How can a small helical protein grip a surface where charged and polar side chains, exposed loop backbone and aromatic rings lie close together? Nonpolar groups gain from being covered, while polar groups that lose their water need new partners. This site, on a bacterial DUF1579 domain-containing protein, poses that problem.

Target sequence: MLSFVSTAQNGSTDYEPSKDFPFGKVNPEAPKQLKDFAPLIGICDCKSETRNQDKSWAEPVNMIWKWKYIMNGLAVQDETLKEDGRHSGSIRQYSQDSARWYVHYYSSASISTTLSTWEGNKKGNDIVLYREQKAPNGMDGFYRLTFSNISDQGFNWIGEWVTRDESFSYPTWKIACIKRKK

Starting minibinder, 71 residues: KITSKELAQMLKDRYSSDDPEAQEVVNEMIKFFENATDKEFSLVLGGIDDPESALNYVLMLVDVIKKLKKQ

The predicted pose of the binder on its target:
Amino acid sequence: MLSFVSTAQNGSTDYEPSKDFPFGKVNPEAPKQLKDFAPLIGICDCKSETRNQDKSWAEPVNMIWKWKYIMNGLAVQDETLKEDGRHSGSIRQYSQDSARWYVHYYSSASISTTLSTWEGNKKGNDIVLYREQKAPNGMDGFYRLTFSNISDQGFNWIGEWVTRDESFSYPTWKIACIKRKK
Amino acid sequence: KITSKELAQMLKDRYSSDDPEAQEVVNEMIKFFENATDKEFSLVLGGIDDPESALNYVLMLVDVIKKLKKQ
């Protein structure tokens, strides 16, 4: 018996979203790192800004960012609902074997047979995720996502293109979030 | 959904600059997109899903690449 399996009729699943815990709970048998996203669990009201060709920031778009534990508290899922109708989500899992988070992203604006994949870890008080991304002239680099200023009040998020050694960064997307109180 | 060769053609058709360094960066982009594999193209655009967004994204990076090449 290496795992707990619920067989309840119309069942209960101990760590799934429920009336008492609308966003689920971390599974105590999960890797400790599953708690890295715990402060984000719930609903955030956010403003999302993307960068224009002239390097100015576009007008903020209002966005709702919802976070919950899924897979009986063994994974994290988020959903973004934006005023411009461009919605998205991710499934986030931590691997003990590779000692990192894996994130699989999907969008209503771009349907694909493959999902964009991100990977990374908590770094100090931040969570940092990477995806391989070339500059348009073929130069190697990454797109780097940073969750920062994480608290029970909210968080910041920034997306940056970075050179492979991260000596140069160019921010192209930023999000500021205020967490709703229960 | 835009292809790599279509993006190269859009750059050829729509971009001209008095700044020779900026023009050189765009010429490098055109050459890259004319020869890019599907994987390489995907590694540039990520999840960008329409022609005008793709064009705007790559043009935003012209001055950034100029700066990097001078480091």
């Amino acid at each position: 018996m290496l795992s707990f399996v619920s067989t309840a009729q119309n069942g209960s699943t101990d760590y799934e979203p429920s009336k008492d815990f609308p966003f689920g709970k971390v599974n105590p048998e999960a890797p400790k790192q599953l708690k890295d996203f715990a402060p984000l669990i719930g609903i955030c009201d956010c403003k999302s800004e993307t960068r224009n060709q002239d390097k100015s920031w576009a007008e903020p778009v209002n966005m709702i960012w919802k976070w919950k534990y899924i897979m009986n508290g063994l994974a994290v899922q988020d959903e973004t609902l934006k005023e411009d109708g461009r919605h998205s989500g991710s499934i986030r899992q931590y691997s003990q074997d590779s000692a990192r988070w894996y994130v699989h992203y999907y969008s209503s604006a771009s349907i694909s047979t493959t999902l964009s994949t991100w990977e990374g870890n908590k770094k100090g008080n931040d969570i940092v995720l990477y995806r391989e991304q070339k500059a348009p002239n073929g130069m190697d680099g990454f797109y780097r996502l940073t969750f920062s200023n994480i608290s029970d009040q909210g968080f910041n998020w920034i997306g940056e293109w970075v050179t492979r050694d991260e000596s140069f960064s160019y921010p192209t997307w930023k999000i500021a979030c205020i967490k709703r109180k229960k | 959904k835009i292809t790599s060769k279509e993006l190269a053609q859009m750059l050829k058709d729509r971009y001209s600059s008095d700044d020779p360094e900026a023009q050189e960066v765009v010429n490098e982009m055109i050459k890259f997109f004319e020869n890019a594999t599907d994987k390489e193209f995907s590694l540039v655009l990520g999840g960008i899903d329409d022609p005008e967004s793709a064009l705007n994204y790559v043009l935003m990076l012209v001055d950034v690449i100029k700066k990097l090449k001078k480091q």

Nothing here is measured in a lab; every structure and outcome is a computed prediction. Each candidate is made from, and compared with, the best design so far, called the baseline.

Q: Do E40->D and M60->R make the binder less effective?

A: Yes, far less effective in the prediction, with no reliable bound pose. Binder E40 only grazes target K134, whereas M60, on helix 4, lies against target R51, N52, Q53 and Y170. A positive charge beside R51 may be the trouble, though the two substitutions are not separated.

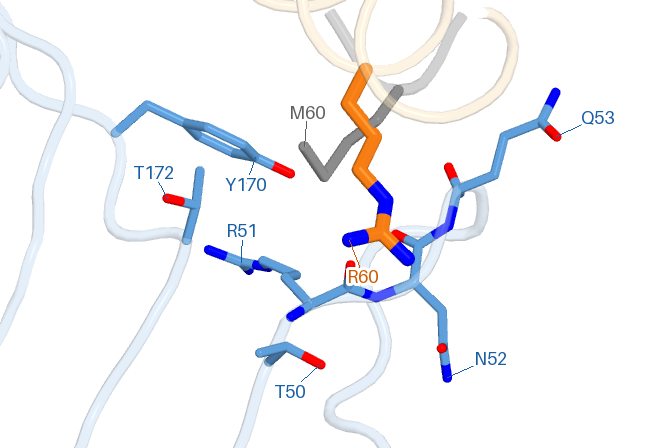
M60->R laid onto the baseline pose, with the old side chain gray, the new one orange, and target residues, including R51, Q53 and Y170, blue. Here and below, any dashes link polar atoms that lie close in one sampled model; the text follows the consensus of the predictions, so the two can differ.

Q: Does Y57->R tend to improve or spoil binding?

A: It is predicted to spoil it badly. Binder Y57, on helix 4, hydrogen-bonds to target Q133, and the candidate cannot be placed with confidence. Arginine can also donate hydrogen bonds, so the ring's shape or neutrality probably matters.

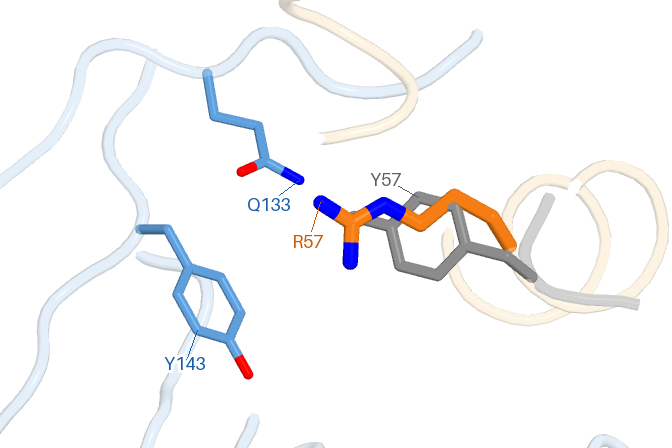
Y57->R laid onto the baseline pose, near target Q133 and Y143.

Q: Does the F32->M candidate bind more tightly than the baseline?

A: No; predicted binding is weaker. From helix 2, phenylalanine covers K134, N137 and G138 in a target loop. Methionine keeps only N137, suggesting that a broad ring covers this loop better than a thin chain.

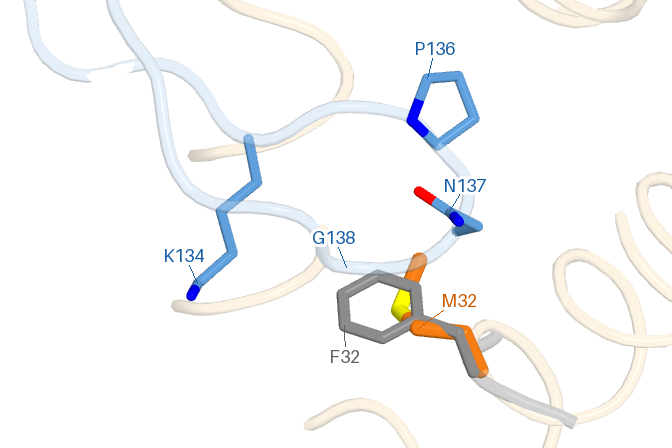
F32->M beside target K134, N137 and G138.

Q: Could L43->G with V44->L weaken the interaction?

A: Unlikely; modelled binding stays similar, and neither helix 3 substitution is kept. Glycine gives up leucine's contacts with target E132 and K134 but forms a backbone hydrogen bond to target Y143. Binder L44 rests on target Q133 and P136. Elsewhere, gains and losses may cancel: binder F32 picks up target P136, for instance, while binder V58 loses it.

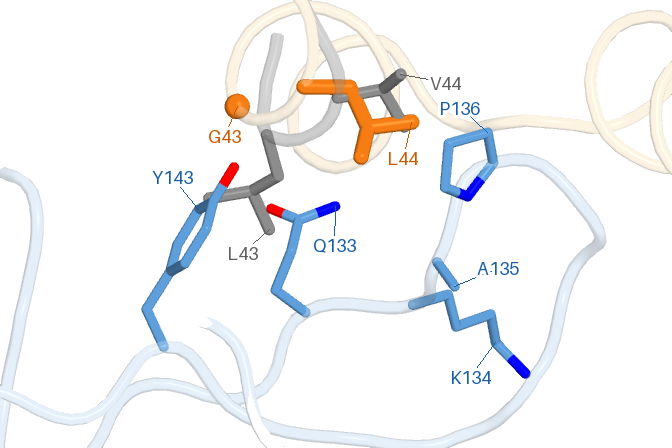
L43->G and V44->L near target Q133, P136 and Y143, with the old binder laid onto the new pose.

Q: Consider L43->F with L68->S. Does the pair raise, lower or preserve binding?

A: It sharply lowers predicted binding, leaving no trustworthy pose. Binder L68, on helix 4, sits against target M139, W161, T163 and F168, a largely nonpolar patch that small, polar serine should cover poorly. The bulkier binder residue at 43 may also contribute.

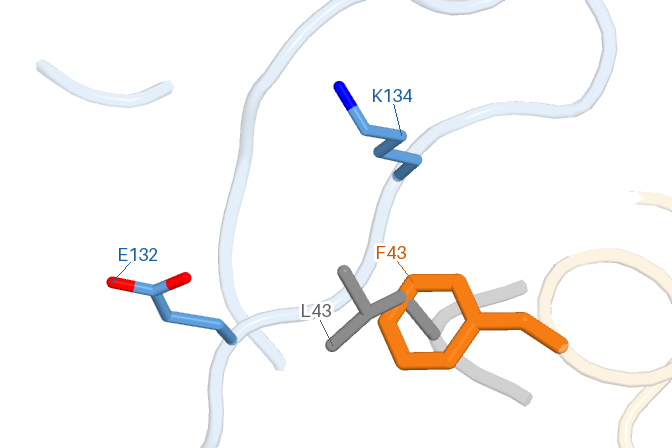
L43->F beside target E132 and K134.

Q: Does V44->Q render the binder less effective?

A: Yes, it is expected to be much less effective, and its placement becomes uncertain. Binder V44 nestles against target K134, A135 and P136 while its backbone bonds to Q133. Leucine is tolerated here alongside L43->G, so glutamine's polarity is a likelier fault than its size.

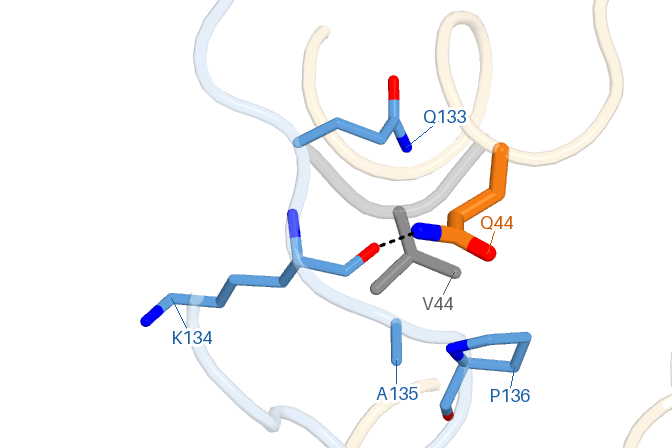
V44->Q beside target Q133 through P136.

Q: Would you expect M29->E with F33->Y to improve or spoil binding?

A: The pair spoils computed binding severely, and no convincing complex emerges. Both original helix 2 residues touch target P136, and binder M29 also meets target N137. A charge and a hydroxyl plausibly suit the nonpolar proline ring poorly, though either substitution could dominate.

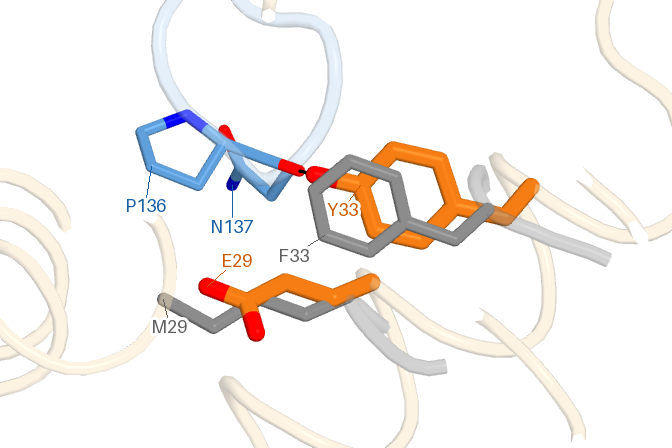
M29->E and F33->Y beside target P136 and N137.

Q: With N56->K and M60->Q, does the binder hold on more tightly?

A: No; modelled binding is far weaker, without a dependable pose. Binder N56 brushes target Q53, one helical turn from binder M60. Lysine might be repelled by nearby target R51, but this pair alone cannot assign the blame.

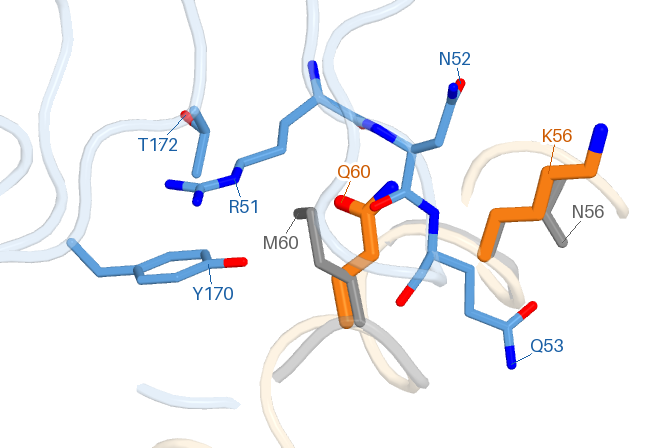
N56->K and M60->Q laid onto the baseline pose, near target R51, Q53 and Y170.

Q: Could D49->L weaken the interaction?

A: Unlikely; it is predicted to stay similar, and the baseline stands. Binder D49, in a loop, only skims target S110, and leucine finds no lasting partner. A nonpolar side chain presumably gains little with nothing to cover.

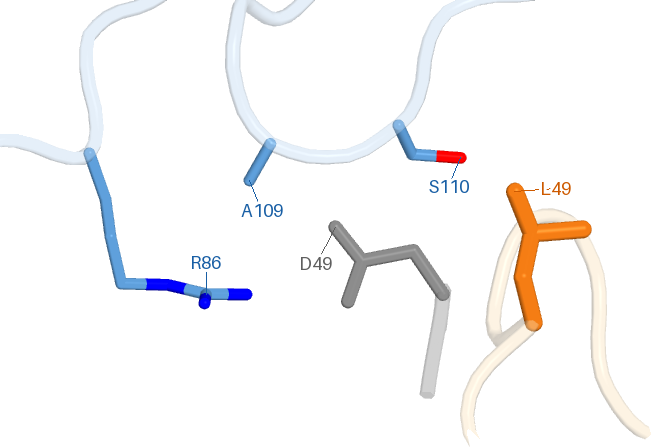
D49->L near target R86, A109 and S110.

Q: Consider M60->Y with K67->R. Is binding raised, lowered or preserved?

A: Predicted binding is greatly lowered, and the pose is unresolved. Binder K67 has no persistent target contact, so suspicion falls on position 60. A rigid ring may not fit where methionine bends between target R51 and Y170.

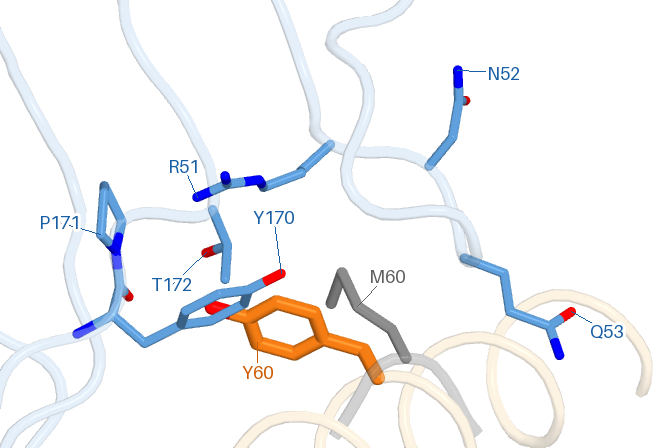
M60->Y laid onto the baseline pose, near target R51, Q53 and Y170.

Q: Do L43->W and Q71->D leave the binder less effective?

A: Yes, far less, by prediction. Binder L43 leans on target E132 and K134 and shares a backbone hydrogen bond with the latter, whereas tryptophan merely grazes target E132 and Q133. The binder's last residue also loses a faint contact with target F168. Excess bulk at 43 seems the likelier cause.

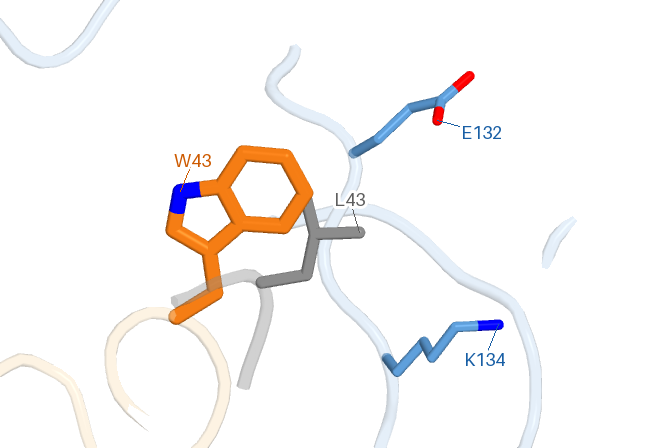
L43->W beside target E132 and K134.

Q: Do M29->F and V44->N tend to improve or spoil binding?

A: They spoil predicted binding heavily, with no credible pose to inspect. Both binder positions help enclose target P136. Asparagine may repeat glutamine's polar mismatch at 44, and phenylalanine may crowd the loop.

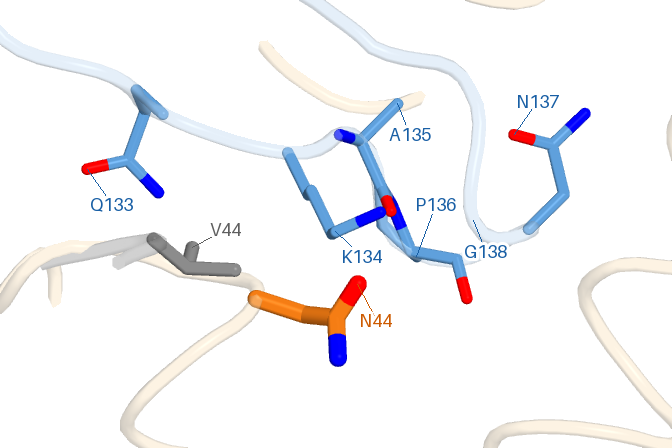
V44->N beside target Q133 through G138.

Q: Does the candidate with F41->Y and L43->G bind more tightly than the baseline?

A: No; computed binding is weaker. Neither ring at binder position 41 steadily touches the target. Glycine trades leucine's contacts for a backbone hydrogen bond to target R131, and binder V44 loses target A135. Since L43->G is tolerated with V44->L, the accompanying substitution seems to matter, though the contacts do not settle how.

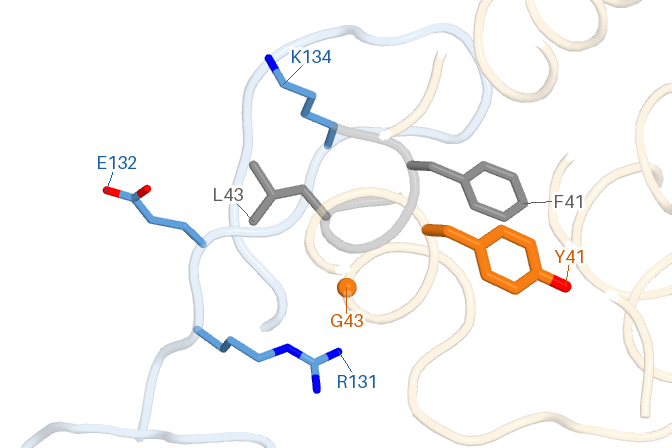
F41->Y and L43->G with target R131, E132 and K134.

Q: Could V58->K weaken the interaction?

A: Yes, it is predicted to weaken it greatly. Lysine, like valine, touches target P136 from helix 4, but neighbouring binder Y57 loses its hydrogen bond to target Q133. Holding a charge against proline is probably costly even though contact persists.

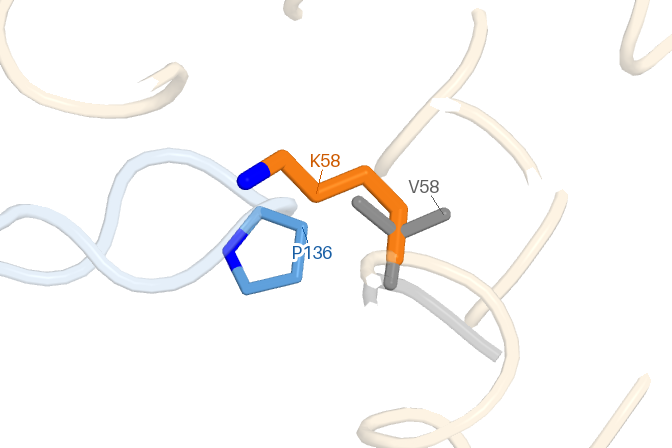
V58->K beside target P136.

Q: Consider L43->N with M60->Q. Does the pair raise, lower or preserve binding?

A: It raises predicted binding, and both substitutions enter the baseline. Binder N43 exchanges leucine's packing for hydrogen bonds, one from its backbone to target R131 and one to the backbone of target E132. Binder Q60 keeps much of methionine's packing and adds hydrogen bonds to target Y170 and the backbone of R51. Binder N56 now bonds to the target backbone at R51 and Q53, although binder V44 loses target A135.

Neutral amides both donate and accept hydrogen bonds, which may suit these polar patches. Neither substitution earns the credit alone, but the earlier loss with M60->Q may reflect the replacement of binder N56 or the absence of N43.

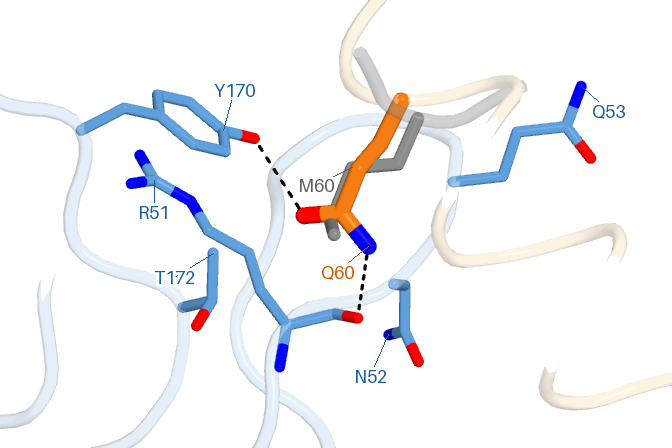
M60->Q among target R51, N52, Q53 and Y170.

Q: Does I65->N render this baseline less effective?

A: Yes, far less effective as modelled, with no assured pose. Binder I65, on helix 4, lies against target A135 and N137. Asparagine probably removes nonpolar cover from the loop without finding compensating hydrogen bonds.

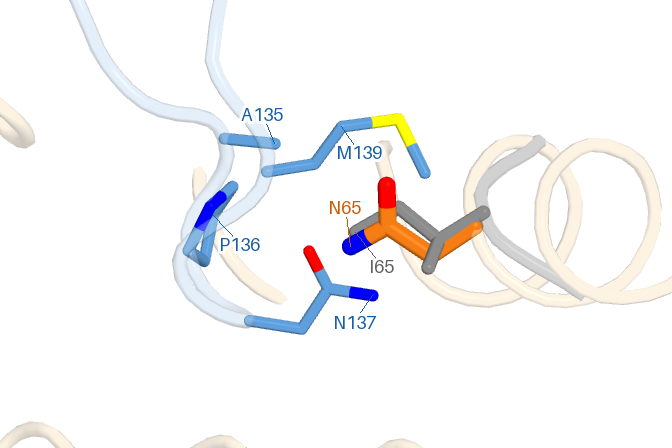
I65->N near target A135, P136, N137 and M139.

Q: Does L61->F tend to improve or spoil binding?

A: It is predicted to improve it greatly, and it is kept. From helix 4, leucine reaches target P136 and Y170; phenylalanine retains both and extends to target W161 and T172. The larger ring appears to fill space between the proline and the target's aromatic residues. Elsewhere, binder D49 gains a salt bridge with target R86 and binder Q60 meets target N52, while binder I65 loses target A135.

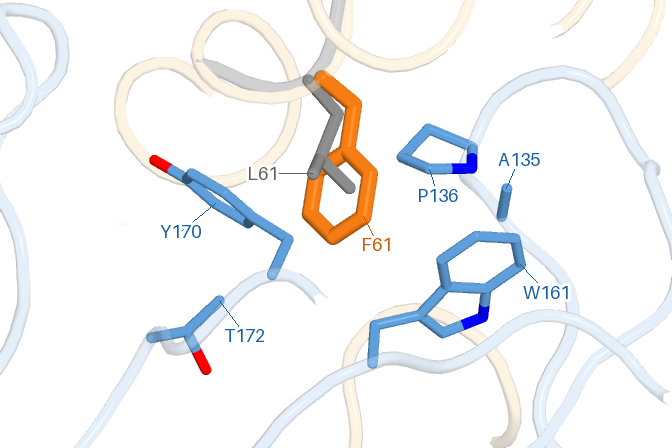
L61->F among target P136, W161, Y170 and T172.

The best design carries L43->N, M60->Q and L61->F. Its interface is confidently modelled, and its predicted binding is far better than at the start.

Final sequence: KITSKELAQMLKDRYSSDDPEAQEVVNEMIKFFENATDKEFSNVLGGIDDPESALNYVLQFVDVIKKLKKQ

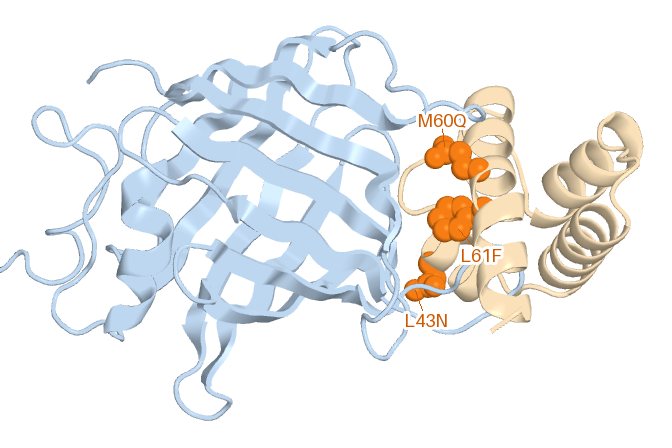
The final complex, with the target pale blue, the binder pale orange and the substituted side chains as orange spheres.

The predictions favor a nonpolar enclosure for the target loop around P136 and N137, built from binder M29, F32, F33, V44, V58 and I65. They prefer phenylalanine at binder positions 32 and 61, the latter linking the loop to target W161 and Y170. Binder V64 and L68 extend the nonpolar cover over target F168, and Y57 supplies a hydrogen bond to target Q133.

At the polar patches, they favor neutral amides together at binder positions 43, 56 and 60, where the target's backbone offers partners. They argue against polar or charged side chains at 44, 58 and 65, and arginine at 57. On the less certain evidence of paired substitutions, they also discourage large rings at 43 or 60, positive charge at 56 or 60, and a small polar residue at 68.